Single mutations in a minibinder against a Prevotella lipoprotein

Target, a Prevotella lipoprotein: MKKLMLFASIILLASCHENLEDRAAREVKEYTEKKCPAAIDEFTIIDSITFDKATKTVHSYFSLRSKADSMGILNDGNARPALIDELKRNTNNRIYKDAGFNFAYTYYSASRKGKVLYETKLTTKDYE

Starting binder, 68 residues: GDDDVDEYNKVIDIAFEYYDENKGDDDDDDEKKKIFSELARLAEKYKGKSSPLYFLAIVMAKKLKQSQ

Predicted complex (target, then binder):
């Protein structure tokens, strides 16, 4: 009776005390280490996700390939509204949005090493 | 799964081909409407799922709408 009750109490307290920034840092590190780089689809590679605790910024890095790379689809003003709309609709990030986190996105060219095709940073002013 | 990604790739590729080939011509509005409808359906399917598949579907749909 007594040992099981103490063990359960310890586990519950540990879960209640992980702060959100430490959780975000742990989750993006695990995702990056275990899943990246990975092709999400024919056109998109997820390279990594990082979290900067000082700025509370989740930063996703992608590489675009094939026609998504070459056709200039991100340079006519449509990318930022699409990212804002996705972030507003995204339920997996609700806890982080409620905490006022920033969300940054970088899209590289897969064919032109180091070339940034598009990059933006979204704050609460964008997604609230 | 695999069916979802294959469907996505096919629709996006068709949209790229249409956009690349249809530079300001006034041909088949019905084809444009079908592609737009498929992109919108994919965007709705991936809405709220933390997926880059939503991003590209939305970008291409907006681009196609602007090119009318």
């Amino acid at each position: 009776m007594k040992k099981l009750m103490l063990f359960a109490s310890i586990i519950l307290l540990a879960s209640c005390h992980e702060n959100l920034e430490d959780r975000a840092a742990r989750e993006v590190k695990e995702y990056t280490e275990k899943k990246c780089p990975a092709a999400i689809d024919e056109f998109t590679i997820i390279d990594s996700i990082t979290f900067d605790k000082a700025t509370k910024t989740v930063h996703s890095y992608f590489s675009l390939r094939s026609k998504a790379d070459s056709m200039g689809i991100l340079n006519d003003g449509n990318a930022r509204p699409a990212l804002i709309d996705e972030l507003k609709r995204n339920t997996n990030n609700r806890i982080y949005k409620d905490a006022g986190f920033n969300f940054a996105y970088t899209y590289y060219s897969a064919s032109r090493k180091g070339k940034v095709l598009y990059e933006t940073k979204l704050t609460t002013k964008d997604y609230e | 799964g695999d069916d979802d990604v294959d469907e996505y790739n096919k629709v996006i590729d068709i949209a790229f081909e249409y956009y690349d080939e249809n530079k300001g011509d006034d041909d088949d509005d019905d084809e444009k409407k079908k592609i737009f409808s498929e992109l919108a359906r994919l965007a709705e399917k991936y809405k709220g799922k933390s997926s880059p598949l939503y991003f590209l579907a939305i970008v291409m749909a907006k681009k196609l709408k602007q090119s009318q």

The site had a nonpolar core with charged edges. Helix 1 of the binder lay against target Phe43, Ala68, Met71 and Ile73, beside Asp41, Glu42 and Lys67. Helix 3 covered target Ile40, Phe62, Leu74 and a helix carrying Ala82, Leu83, Asp85, Glu86 and Arg89. All structures and changes in binding described here were predicted, not measured.

Applying Phe55Val to binder helix 3 was predicted to raise binding greatly. The phenylalanine had contacted target Leu74, Ala79, Ala82, Leu83 and Tyr107, whereas valine kept only Ala82 and Leu83. Elsewhere, the backbone of binder Gly48 gained a hydrogen bond to target Glu86, and binder Asp20 formed a salt bridge with target Lys67. The smaller side chain may have let the helix settle better against the target. This variant became the current lead.

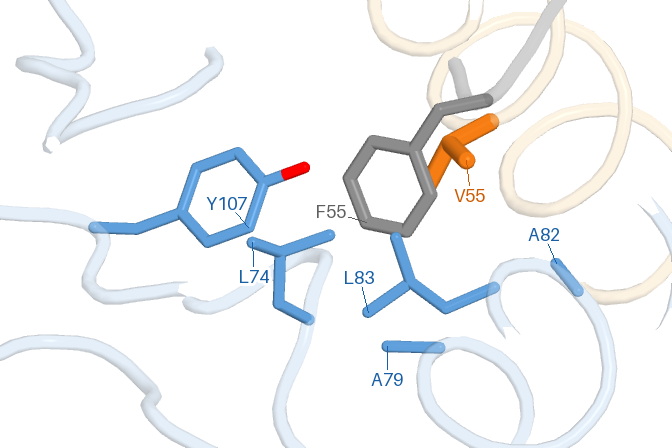
Phe55Val is shown with the old side chain in gray, the new one in orange, and target Leu74, Ala79, Ala82, Leu83 and Tyr107 in blue. Each close-up shows one of several predicted models, with close polar atoms joined by dashes; the text follows the consensus of the predictions, so the two can differ.

With Lys47Tyr in place, the binder fell far short of the current lead in predicted binding. This loop lysine had rested against target Arg89 despite their like charges. Tyrosine removed that repulsion, yet the variant could not be placed reliably on the target, perhaps because the rigid ring did not fit.

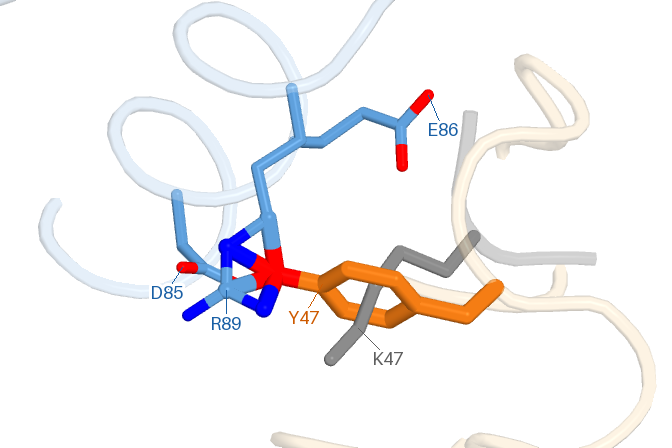
Lys47Tyr is shown with target Asp85, Glu86 and Arg89.

The Val55Ile variant was compared with the current lead, and its modelled binding was judged far worse. Isoleucine kept the contacts with target Ala82 and Leu83 and also reached Glu86, while binder Tyr54 lost contact with target Ala82. The cost of one extra carbon suggested that space here was tight.

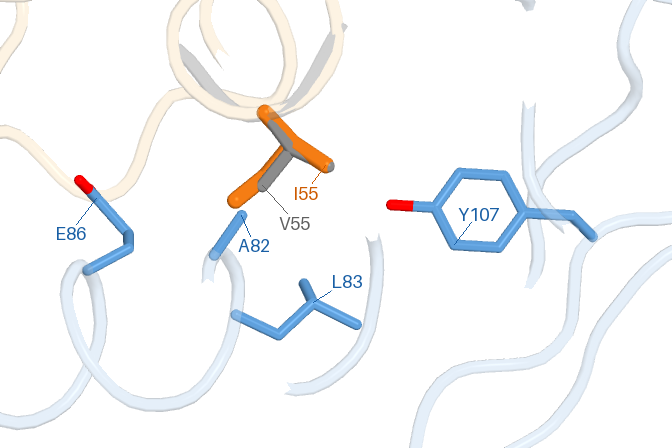
Val55Ile is shown with target Ala82, Leu83, Glu86 and Tyr107.

The Phe16Tyr variant was expected to bind much more weakly than the current lead. In helix 1, the phenylalanine had sat among target Phe43, Lys67, Ala68, Met71 and Ile73, and with tyrosine no dependable complex emerged. A hydroxyl is costly to bury without a hydrogen-bond partner, which may have mattered in this largely nonpolar pocket.

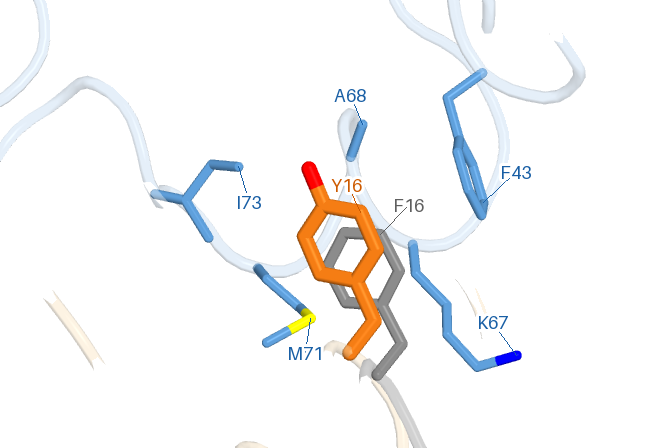
Phe16Tyr is shown with target Phe43, Lys67, Ala68, Met71 and Ile73.

Per the model, binding after Lys49Arg moved sharply downward. The loop lysine had only grazed target Glu86, and arginine made no consistent contact. Binder Asp20 lost its salt bridge to target Lys67, and binder Tyr54 left target Ala82, but these changes did not readily explain so large an effect.

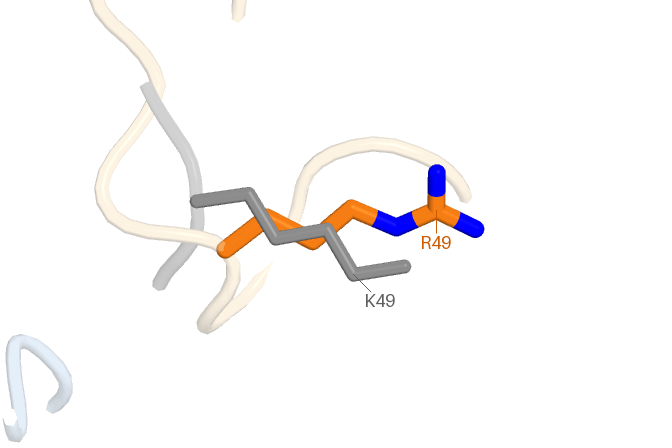
Lys49Arg is shown with no target residue close enough to draw.

Essentially no effect on affinity was expected from Ile58Val. Both side chains reached from helix 3 to target Ala82, so the extra carbon of isoleucine appeared dispensable. Binder Tyr54 again lost contact with target Ala82, this time without evident cost. The current lead kept Ile58.

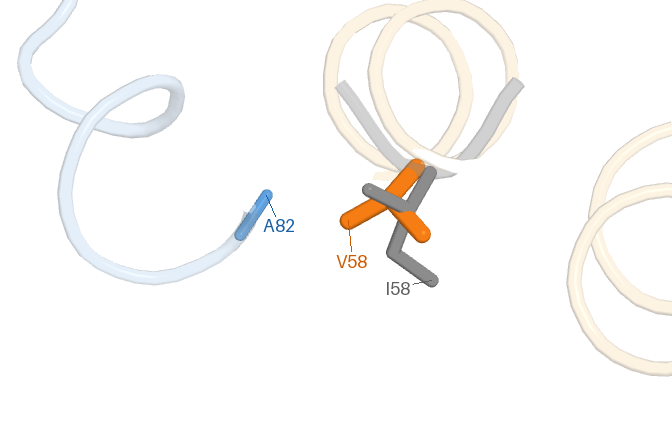
Ile58Val is shown with target Ala82.

When Lys63Val was applied, predicted binding went down steeply. The lysine, late in helix 3, had lightly touched target Ile73, Asp76 and Asn78, and valine brushed only Ile73 and Asn78. Binder Val59 also lost contact with target Leu74. Valine is a poor helix former and may have disturbed this end of the helix.

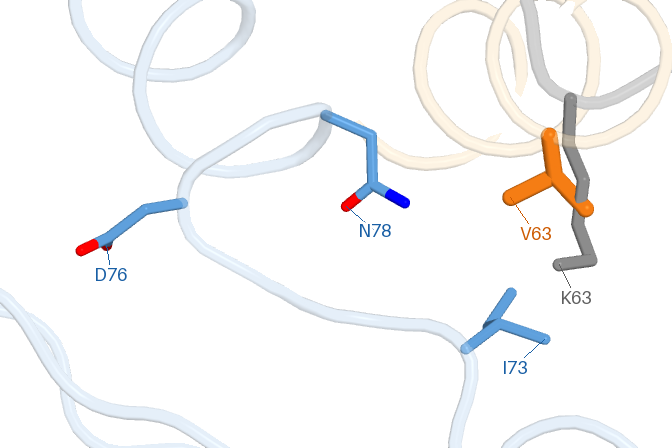
Lys63Val is shown with target Ile73, Asp76 and Asn78.

With Ile12Ser in place, the binder was predicted to underperform the current lead by a wide margin. The isoleucine in helix 1 had lain against target Phe43, and the serine variant had no well-defined bound position. A small polar side chain probably could not cover that aromatic ring.

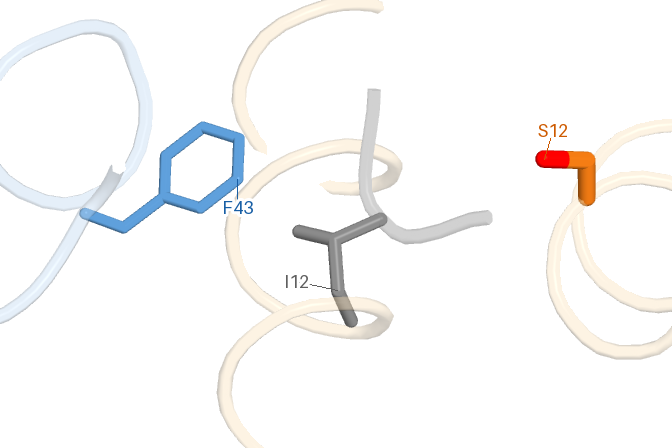
Ile12Ser is shown with target Phe43, with the variant laid onto the earlier design's pose.

The Pro52Gln variant was judged about equivalent to the current lead in computed binding. Near the start of helix 3, glutamine retained proline's contacts with target Ile40 and Phe62 and added packing and a hydrogen bond with target Tyr107. The new bond may only have repaid the cost of removing water from the amide. The mutation was not carried forward.

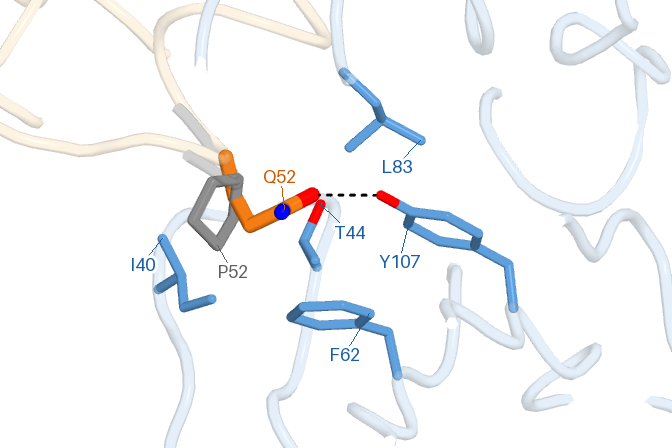
Pro52Gln is shown with target Ile40, Thr44, Phe62, Leu83 and Tyr107.

The Lys63Leu variant was expected to bind far more weakly than the current lead. Leucine settled against target Ile73 but gave up lysine's light contacts with target Asp76 and Asn78. Among several distant shifts, binder Gly48 lost its hydrogen bond to target Glu86, and binder Pro52 left target Phe62. The penalty may have reflected this wider rearrangement more than the local chemistry.

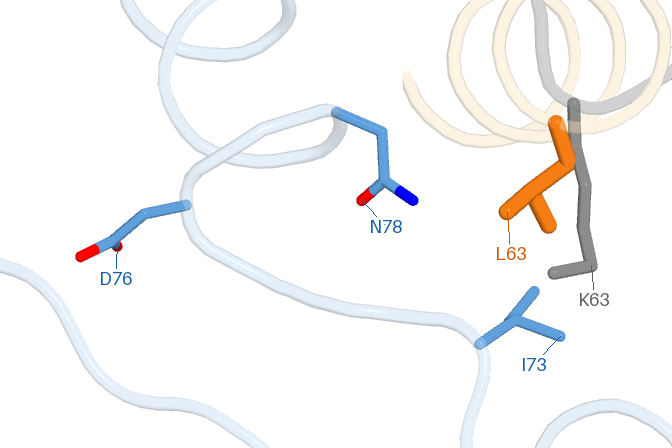
Lys63Leu is shown with target Ile73, Asp76 and Asn78.

Per the model, binding after Gly48Val dropped far below that of the current lead. The loop glycine's backbone hydrogen bond to target Glu86 disappeared, and valine made no lasting contact in its place. Glycine permits backbone angles that valine disfavors, and the loop may have needed them.

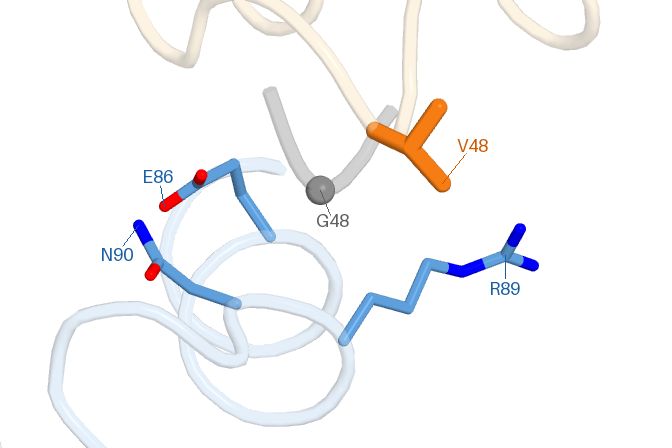
Gly48Val is shown with target Glu86, Arg89 and Asn90.

The predicted effect of Leu53Met on affinity was beneficial. Both side chains reached from helix 3 to target Ile40 and Asp41. Binder Asp20 traded its salt bridge with target Lys67 for contact with target Met71, and binder Gln66 lost its hydrogen bond to target Asn78, so neither polar link seemed essential. The contacts did not explain the gain, although flexible, unbranched methionine may have fitted the surface better. This variant, which also carried Val55, became the current lead.

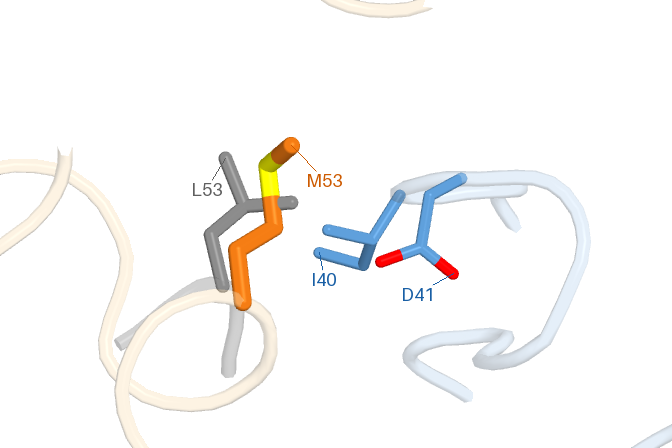
Leu53Met is shown with target Ile40 and Asp41.

When Ile58Lys was applied, predicted binding stayed about flat. Lysine preserved the contact with target Ala82, presumably through its aliphatic stem. Salt bridges appeared from binder Asp20 to target Lys67 and from binder Lys63 to target Asp76, without a net benefit. The mutation was not kept.

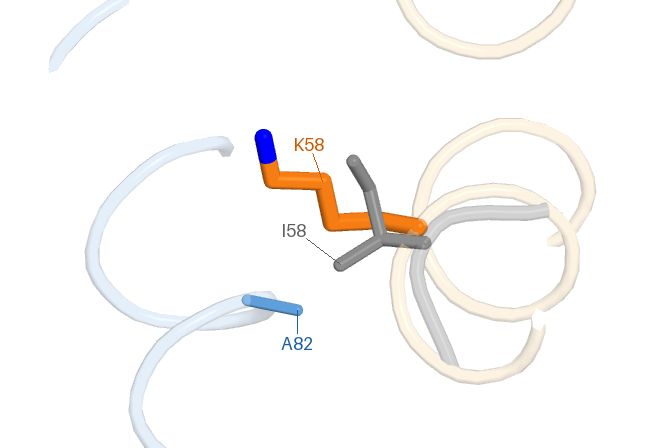
Ile58Lys is shown with target Ala82.

With Lys49Val in place, the binder appeared to match the current lead in modelled binding. Valine, like lysine, only skimmed target Glu86, which suggested that this loop position did not need a positive charge. The current lead retained Lys49.

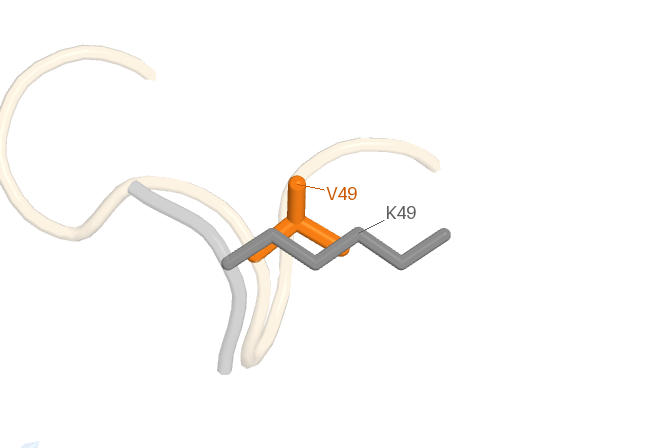
Lys49Val is shown with no target residue near enough to draw.

Lys63Leu was assessed again, now against the current lead containing Met53, and its predicted binding was judged about equivalent. Here lysine already lay against target Ile73, leucine did the same, and no other contact changed. The earlier penalty therefore seemed to depend on the surrounding design. The mutation was not adopted.

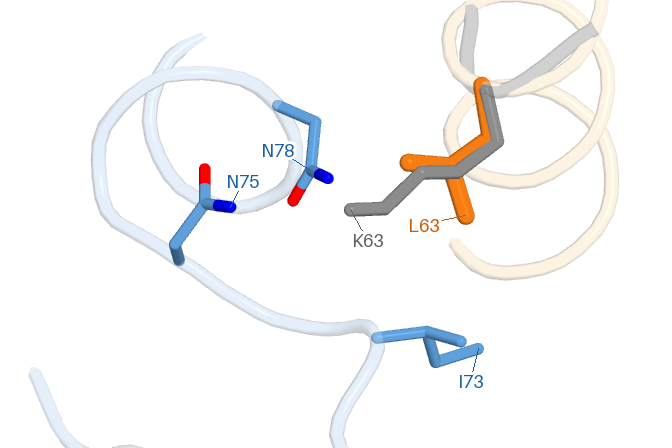
Lys63Leu is shown with target Ile73, Asn75 and Asn78.

The Lys23Met variant was expected to bind about as tightly as the current lead. Neither side chain engaged the target consistently from this loop. Contacts shifted elsewhere, including loss of a hydrogen bond from binder Ser51 to target Glu86, with little net effect. The current lead was unchanged.

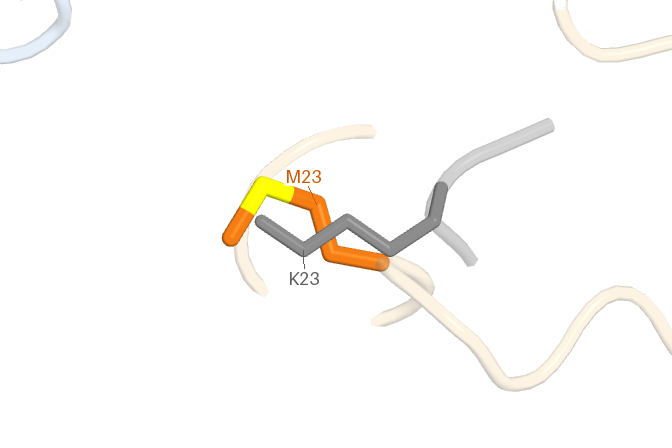
Lys23Met is shown with no target residue close enough to draw.

Per the model, binding after Phe16Ser moved strongly downward. The variant could not be positioned on the target with confidence. Serine probably left vacant the space that the ring had filled among target Phe43, Lys67, Ala68, Met71 and Ile73.

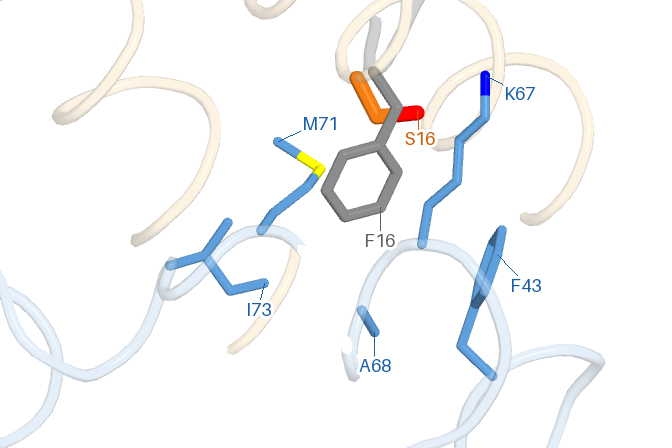
Phe16Ser is shown with target Phe43, Lys67, Ala68, Met71 and Ile73.

The computed effect of Phe16Lys on affinity was severely detrimental, and again no reliable complex was obtained. Lysine lacked the flat face that phenylalanine had offered the pocket. It would probably also have buried a positive charge close to target Lys67.

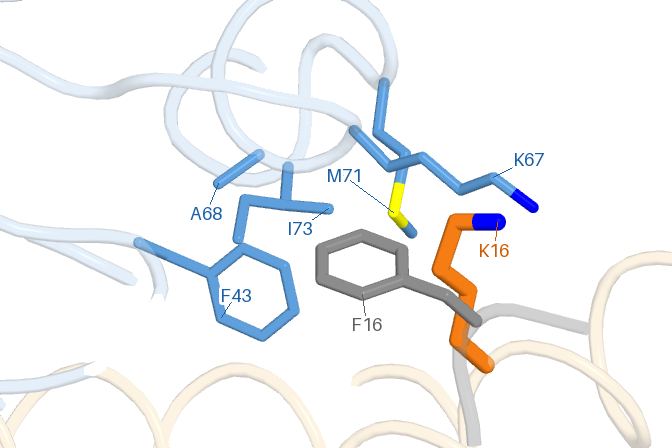
Phe16Lys is shown with target Phe43, Lys67, Ala68, Met71 and Ile73.

Applying Lys47Ala left predicted binding about level with the current lead. Alanine still touched target Arg89 without the like-charge pairing, and binder Glu44 gained a salt bridge to that arginine. The repulsion thus seemed to cost little, and the result with tyrosine more likely reflected bulk or shape than the loss of lysine. The mutation was not retained.

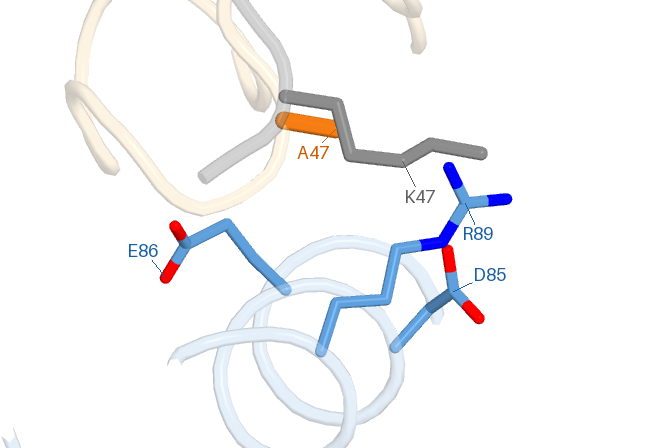
Lys47Ala is shown with target Asp85, Glu86 and Arg89.

The best design overall carried Phe55Val and Leu53Met. It had a confidently modelled interface and was predicted to bind far better than the starting binder.

Final binder: GDDDVDEYNKVIDIAFEYYDENKGDDDDDDEKKKIFSELARLAEKYKGKSSPMYVLAIVMAKKLKQSQ

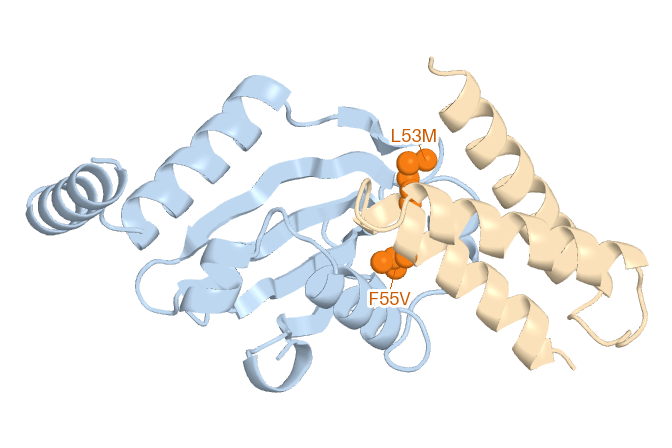
The final complex is shown with the target in pale blue, the binder in pale orange, and the side chains changed by Leu53Met and Phe55Val as orange spheres.

For this target, the predictions favored well-fitted nonpolar side chains on two binder helices. On helix 1, they favored Phe16 in the pocket formed by target Phe43, Lys67, Ala68, Met71 and Ile73, and Ile12 against target Phe43. On helix 3, they favored a compact valine at position 55 against target Ala79, Ala82 and Leu83, and methionine at position 53 against target Ile40 and Asp41. In the preceding loop, they favored Gly48, whose backbone bonded to target Glu86. Binder positions 23, 52 and 58 tolerated the replacements tried, and extra hydrogen bonds or salt bridges were no dependable route to better predicted binding.

The predictions argued against polar or charged replacements for binder Phe16, serine at 12, isoleucine or phenylalanine at 55, tyrosine at 47, valine at 48 and arginine at 49. At binder position 63, lysine was the safest residue examined, since valine was strongly disfavored and leucine was tolerated only in the design containing Met53.